# Minibinder replacements against a colicin E3/pyocin S6 family cytotoxin

The target is a colicin E3/pyocin S6 family cytotoxin from Actinomycetes, or possibly one domain of it.

Target sequence: MSPAHPARTPRPSPSYLDECQKLPWNGESRWVDPTGKFVLTYDARHGGEIEAFHRKTGRHHAVLDILTGEPTKPAVKGRSINV

Starting minibinder: MSEDELLISLSLRELADRFRAANPEVQGKSPSDFSPETRAQYEALVRRSFALKRAARRAARRQ

All structures and outcomes here are computational predictions, and none has been tested experimentally.

## S32A

The first candidate removes the hydroxyl of binder loop residue Ser32, whose contacts are unknown because the starting design has no reliable pose. Under S32A, predicted affinity moves upward, and this candidate becomes the reference. Ala32 makes no lasting contact with the target, so the effect may be indirect, perhaps through loop shape.

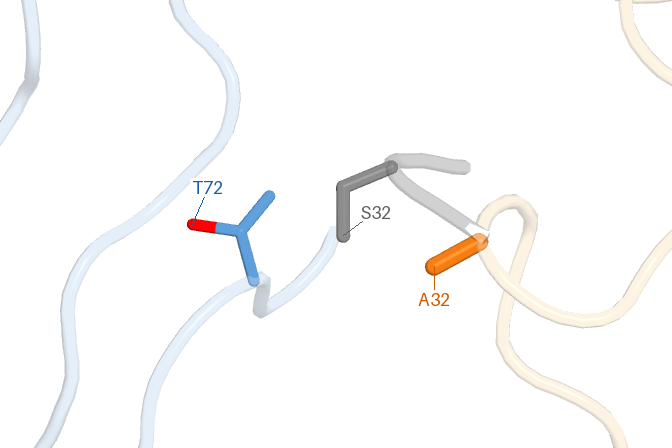
S32A near target Thr72, with the old side chain gray, the new one orange and target residues blue. Dashes in these pictures mark polar contacts in a single prediction; the text counts only contacts that most of the models share.

## P31Y

Tyrosine replaces binder loop residue Pro31, which rests against target Glu70. For this variant, the computed strength of binding shrinks sharply, and the reference stays. No reliable pose remains. In this sequence, the loop may depend on proline's rigidity.

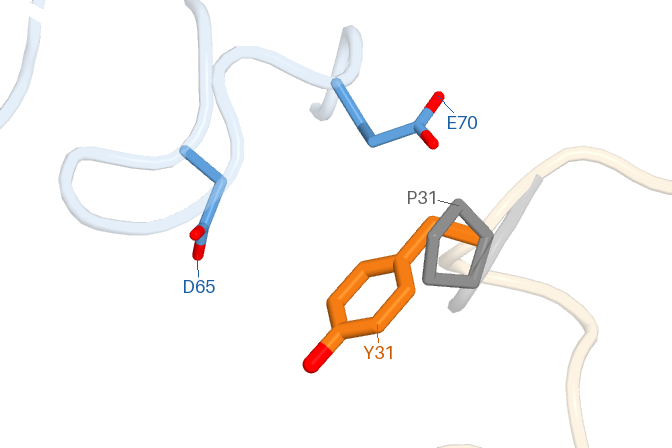
P31Y laid onto the reference pose, with target Asp65 and Glu70.

## S30H

Binder Ser30, in the same loop, grazes target Pro71. Variant S30H is predicted to be strongly affinity-lowering and is dropped. The model cannot place it with confidence, possibly because the histidine ring needs more room than serine.

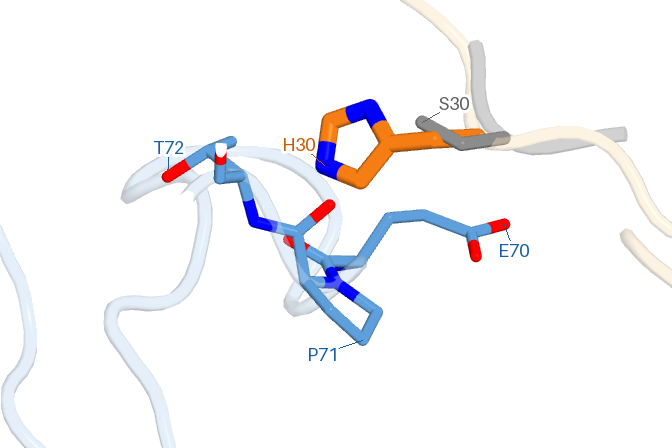
S30H laid onto the reference pose, with target Glu70, Pro71 and Thr72.

## T38G

Binder Thr38 lies in helix 3, without a stable target contact. On a quick pass, T38G seems to hurt predicted binding badly, so threonine stays. The pose becomes uncertain. Glycine favors helices poorly and may loosen the binder itself.

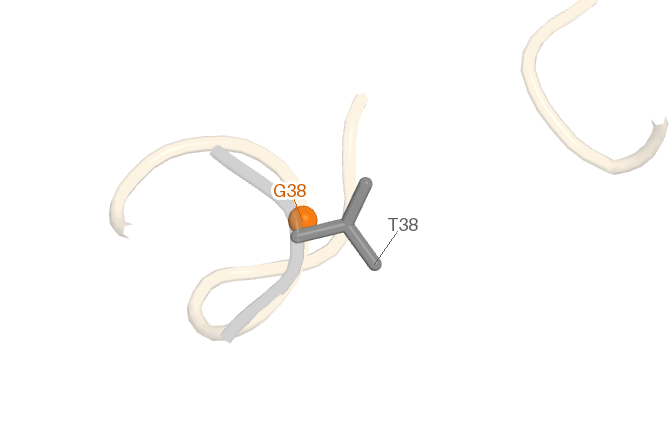
T38G laid onto the reference pose, with no target residue close enough to draw.

## E43D

Binder Glu43, in helix 3, leans on target Leu67 and sits near the like charge of target Asp65. Under E43D, modelled affinity moves downward, and the reference holds. Asp43 keeps the Leu67 contact and avoids Asp65, but a backbone hydrogen bond between binder Leu12 and target Glu19 disappears. That loss may outweigh the relief from repulsion, though the link is uncertain.

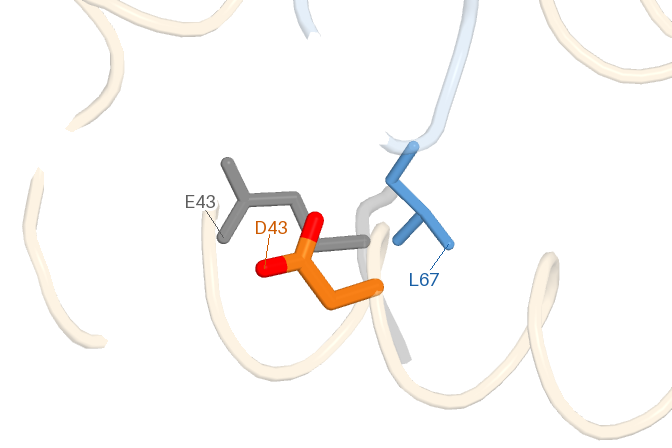
E43D beside target Leu67.

## F50L

Binder Phe50, in helix 3, covers target Pro14, Ser15 and Leu67. For the F50L variant, the predicted strength of binding grows substantially, making it the new reference. Leu50 keeps Pro14 and Ser15 but leaves Leu67, and binder Glu43 no longer sits close to target Asp65. A smaller side chain that is still hydrophobic probably lets the helix settle better on this patch.

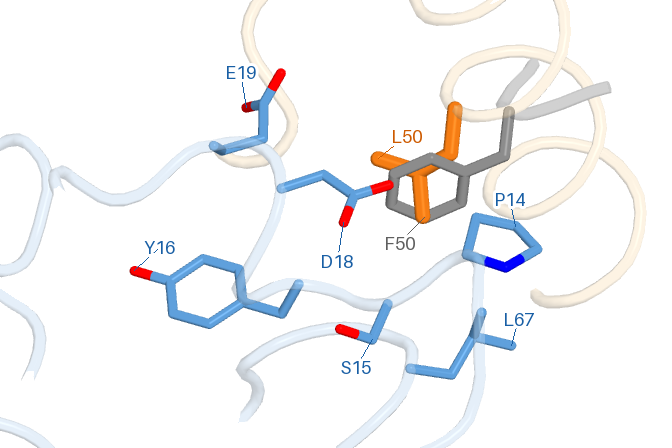
F50L among target Pro14, Ser15, Tyr16, Asp18, Glu19 and Leu67.

## R47I + L50F + R54K + R57K

All these replacements lie in binder helix 3. Arg47 touches target Leu67, Leu50 meets Pro14 and Ser15, Arg54 hydrogen-bonds to Ser13, and Arg57 brushes Asp18. The variant is computed to be strongly affinity-lowering and is set aside. It has no dependable pose. Restoring phenylalanine undoes the previous gain and probably contributes, but the arginine replacements may too.

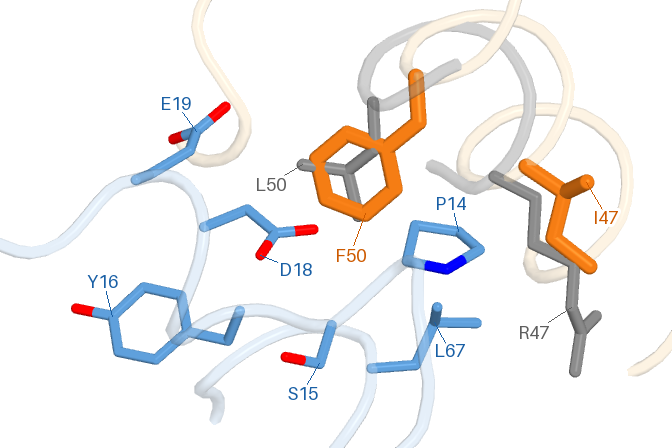
L50F and R47I with target Pro14, Ser15, Tyr16, Asp18, Glu19 and Leu67.

## R13S + Q27R + P31Y + A51L

Binder Arg13 (helix 2), Gln27 (loop) and Ala51 (helix 3) have no consistent target contacts, while Pro31 rests on target Glu70. The set seems to help predicted binding, and the whole of it enters the reference.

Ser13 and Arg27 still make no steady contact. Tyr31 spreads over target Asp65, Thr68, Glu70 and Thr72, and Leu51 reaches target Pro14. Target Glu19 gains packing from binder Leu50 and a salt bridge from Arg57, while losing its salt bridge to Lys53 and its hydrogen bond to the Leu12 backbone. Binder Glu43 is again near target Asp65.

Added nonpolar contact may help, but no single replacement can be credited. P31Y alone was damaging earlier, so its effect appears to depend on the surrounding sequence.

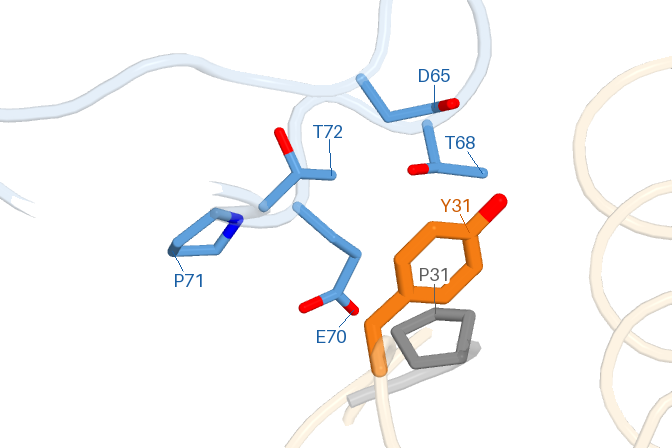
P31Y with target Asp65, Thr68, Glu70, Pro71 and Thr72.

## E43D

In the updated reference, binder Glu43 touches target Leu67 and lies near Asp65. Under E43D, predicted affinity hardly moves, so glutamate stays. Asp43 retains Leu67 and escapes the like charge. Neither background rewards this, suggesting that the repulsion costs little.

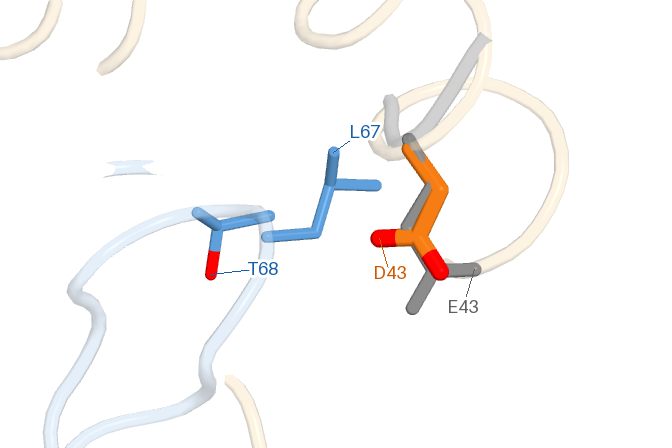
E43D with target Leu67 and Thr68.

## L50E

Binder Leu50 now lies against target Pro14, Ser15 and Glu19. For the L50E variant, the expected strength of binding shrinks sharply, and leucine stays. The binder adopts a different pose, in which Glu50 has no stable contact. A carboxylate is probably a poor partner for the nonpolar ring of Pro14 and the acidic Glu19.

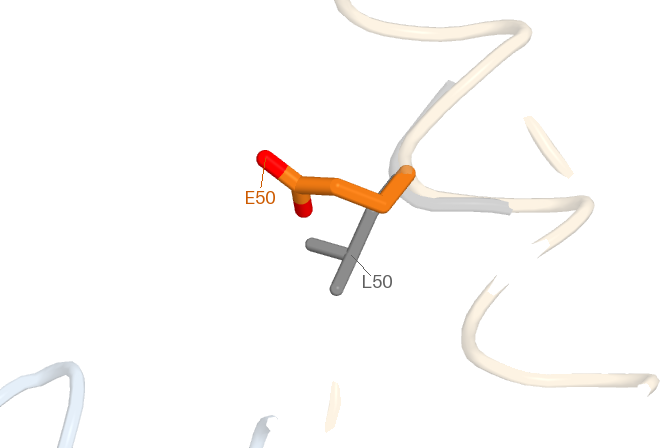
L50E with the old binder laid onto the new pose, and no target residue close enough to draw.

## Y31W

Binder Tyr31 spans target Asp65, Thr68, Glu70 and Thr72. Variant Y31W is predicted to be strongly affinity-lowering and is not kept. The pose shifts, with Trp31 hydrogen-bonding to the backbone of target Pro10 and touching Pro12, Ile66 and Leu67. The larger ring may not fit the original site, and its new contacts apparently do not compensate.

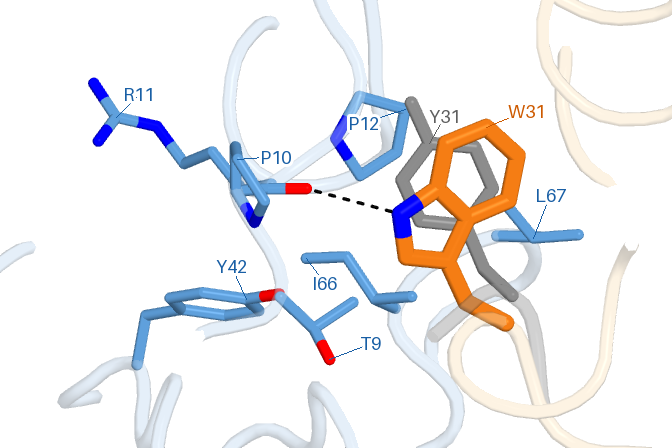
Y31W with the old binder laid onto the new pose, near target residues including Pro10, Pro12, Ile66 and Leu67.

## L51M

Binder Leu51 contacts target Pro14. On a quick pass, L51M seems binding-neutral in the prediction, and the reference is unchanged. Met51 makes the same contact, suggesting that either hydrophobic side chain serves here.

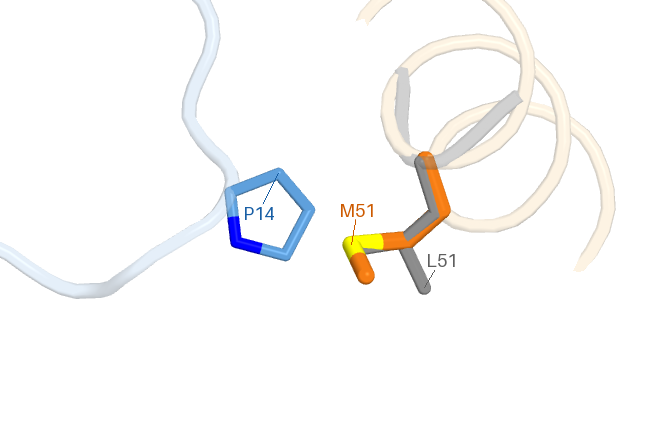
L51M beside target Pro14.

## A16L + R20H + L50Q + R54K

In binder helix 2, Ala16 grazes target Glu70 and Arg20 forms a salt bridge with it. In helix 3, Leu50 covers target Pro14, Ser15 and Glu19, while Arg54 hydrogen-bonds to Ser13 and pairs with Asp18. Under these replacements, computed affinity moves far downward, and the reference stands. No convincing pose emerges. Weaker charge pairing and a polar residue at position 50 are plausible causes that this candidate cannot separate.

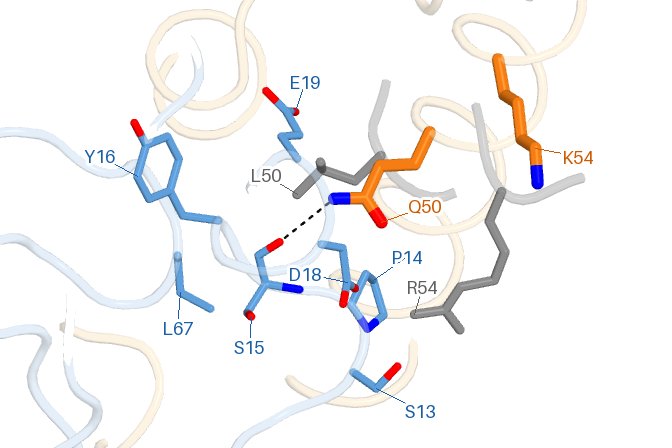
L50Q and R54K near target residues including Ser13, Pro14, Ser15, Asp18 and Glu19.

## Y31P

Proline returns in place of binder Tyr31, which touches target Asp65, Thr68, Glu70 and Thr72. For this variant, the predicted strength of binding persists at about the same level, and the reference keeps tyrosine. Pro31 touches only Glu70. Tyrosine's broader footprint therefore seems to add little, and the earlier combined gain probably owes more to R13S, Q27R or A51L.

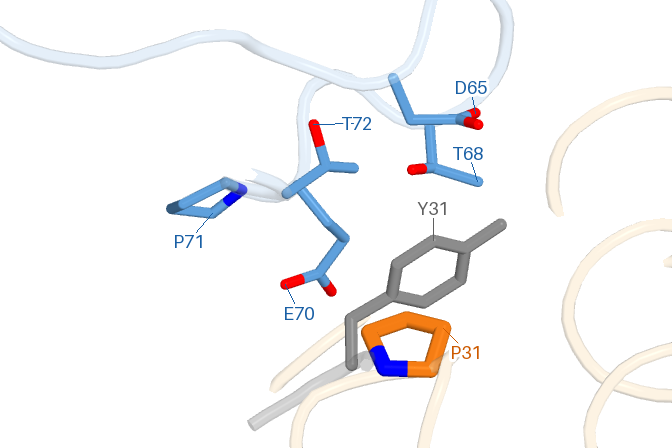
Y31P with target Asp65, Thr68, Glu70, Pro71 and Thr72.

## D17E + R18W + Y31P + Y42F

Binder Asp17 and Arg18, in helix 2, have no lasting target contacts. Tyr31 covers target Asp65, Thr68, Glu70 and Thr72, and Tyr42, in helix 3, lies against Thr68 and Glu70 and hydrogen-bonds to the latter. The variant is modelled as strongly affinity-lowering and is discarded.

The pose shifts. Glu17 approaches the like charge of target Glu70, Trp18 finds no steady partner, Pro31 meets Asp65, Leu67 and Thr68, and Phe42 meets Leu67 and Thr68. Binder Val46 trades target Leu67 for Pro14, and binder Leu12 loses target Tyr16 but regains its backbone hydrogen bond to Glu19. Since Y31P alone was tolerated, the lost hydrogen bond and new repulsion at Glu70 are likelier causes, though neither is isolated.

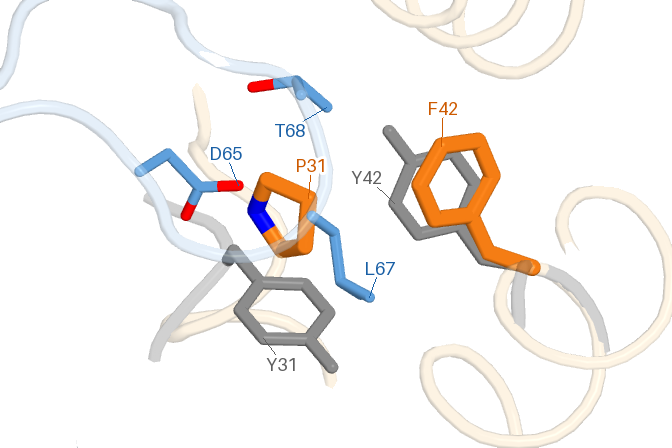
Y31P and Y42F with the old binder laid onto the new pose, beside target Asp65, Leu67 and Thr68.

## Y42K

Binder Tyr42 sits against target Thr68 and Glu70, hydrogen-bonding to Glu70. Y42K seems to hurt predicted binding, so tyrosine stays. Lys42 touches Glu70 and forms a salt bridge with it but misses Thr68, and binder Tyr31 loses target Thr68 and Thr72. The charge pair apparently cannot make up for the packing that the ring supports.

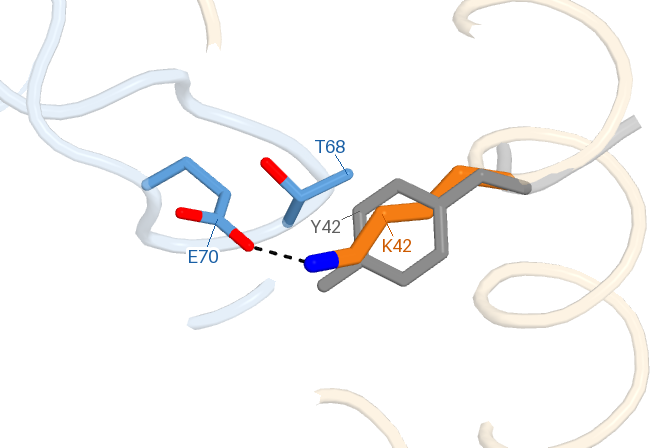
Y42K with target Thr68 and Glu70.

## E43P + R47K + L50M + R57H

Along binder helix 3, Glu43 touches target Leu67 near Asp65, Arg47 touches Pro14 and Leu67, Leu50 covers Pro14, Ser15 and Glu19, and Arg57 pairs with Glu19. Under this set, predicted affinity moves far downward, leaving the reference in place. The pose is unreliable. Proline may disrupt the helix and histidine may weaken the salt bridge, but the individual effects are unknown.

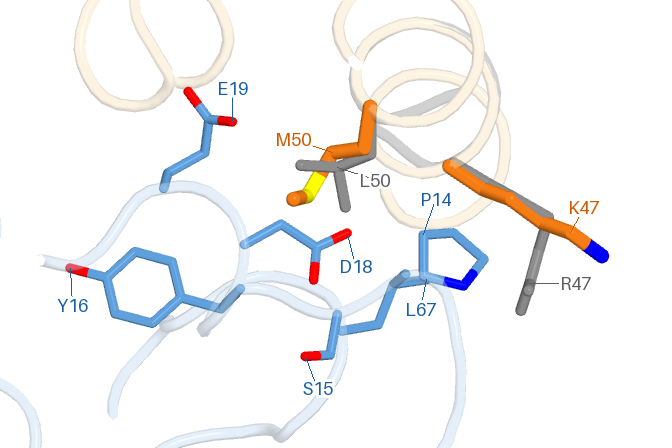
L50M and R47K laid onto the reference pose, near target residues including Pro14, Ser15, Glu19 and Leu67.

## L50T

Threonine replaces binder Leu50 at the patch of target Pro14, Ser15 and Glu19. For this variant, the computed strength of binding shrinks sharply, and the reference is retained. No pose is well supported. Threonine is shorter, more polar and less suited to a helix, so it probably cannot reproduce leucine's fit.

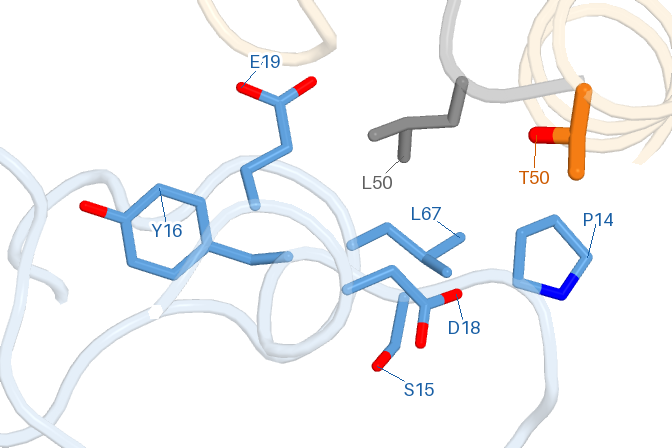
L50T among target Pro14, Ser15, Tyr16, Asp18, Glu19 and Leu67.

## R20E + Y31M + Y42L + R57K

Binder Arg20, Tyr31 and Tyr42 all meet target Glu70, with both tyrosines also touching Thr68, while binder Arg57 pairs with target Glu19. The variant is predicted to be strongly affinity-lowering and is not adopted. It cannot be placed reliably. Reversing the charge facing Glu70 and removing the Tyr42 hydroxyl could both matter, but the replacements are not tested separately.

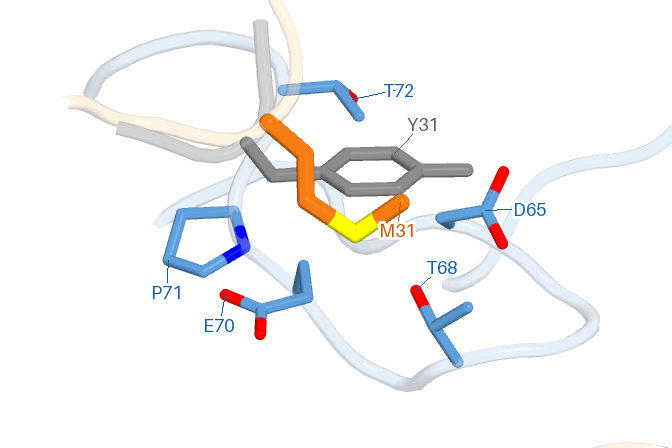
Y31M laid onto the reference pose, with target Asp65, Thr68, Glu70, Pro71 and Thr72.

## The resulting design

The best design overall carries R13S + Q27R + P31Y + S32A + F50L + A51L. It is predicted to bind far better than the start, with a confidently modelled interface.

Final minibinder: MSEDELLISLSLSELADRFRAANPEVRGKSYADFSPETRAQYEALVRRSLLLKRAARRAARRQ

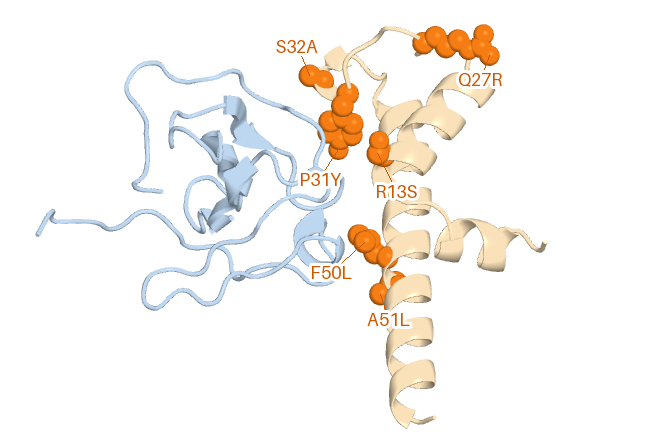
The final complex, with the target pale blue, the binder pale orange and side chains that differ from the start as orange spheres.

## What the predictions favor

The predictions favor hydrophobic packing on target Pro14 and Leu67, mostly from binder helix 3. Binder position 50 does best with leucine, clearly ahead of phenylalanine, glutamate and threonine. Position 51 accepts leucine or methionine. Binder Val46, Arg47 and Glu43 cover target Leu67, while binder Leu12 rests on target Tyr16 and Glu19.

The target's acidic residues appear to suit positive or hydrogen-bonding partners. Binder Arg20 pairs with target Glu70, Arg54 with Asp18, and Arg57 with Glu19, although these arginines were only replaced in combinations. At binder position 42, tyrosine supplies both packing and a hydrogen bond to target Glu70, and is favored over lysine.

In the binder loop, the predictions favor alanine at 32 and, in the final background, either tyrosine or proline at 31. They argue against histidine at 30, tryptophan at 31, glycine at 38, and acidic or small polar side chains at 50. Shortening Glu43 to relieve its charge repulsion brings no predicted benefit.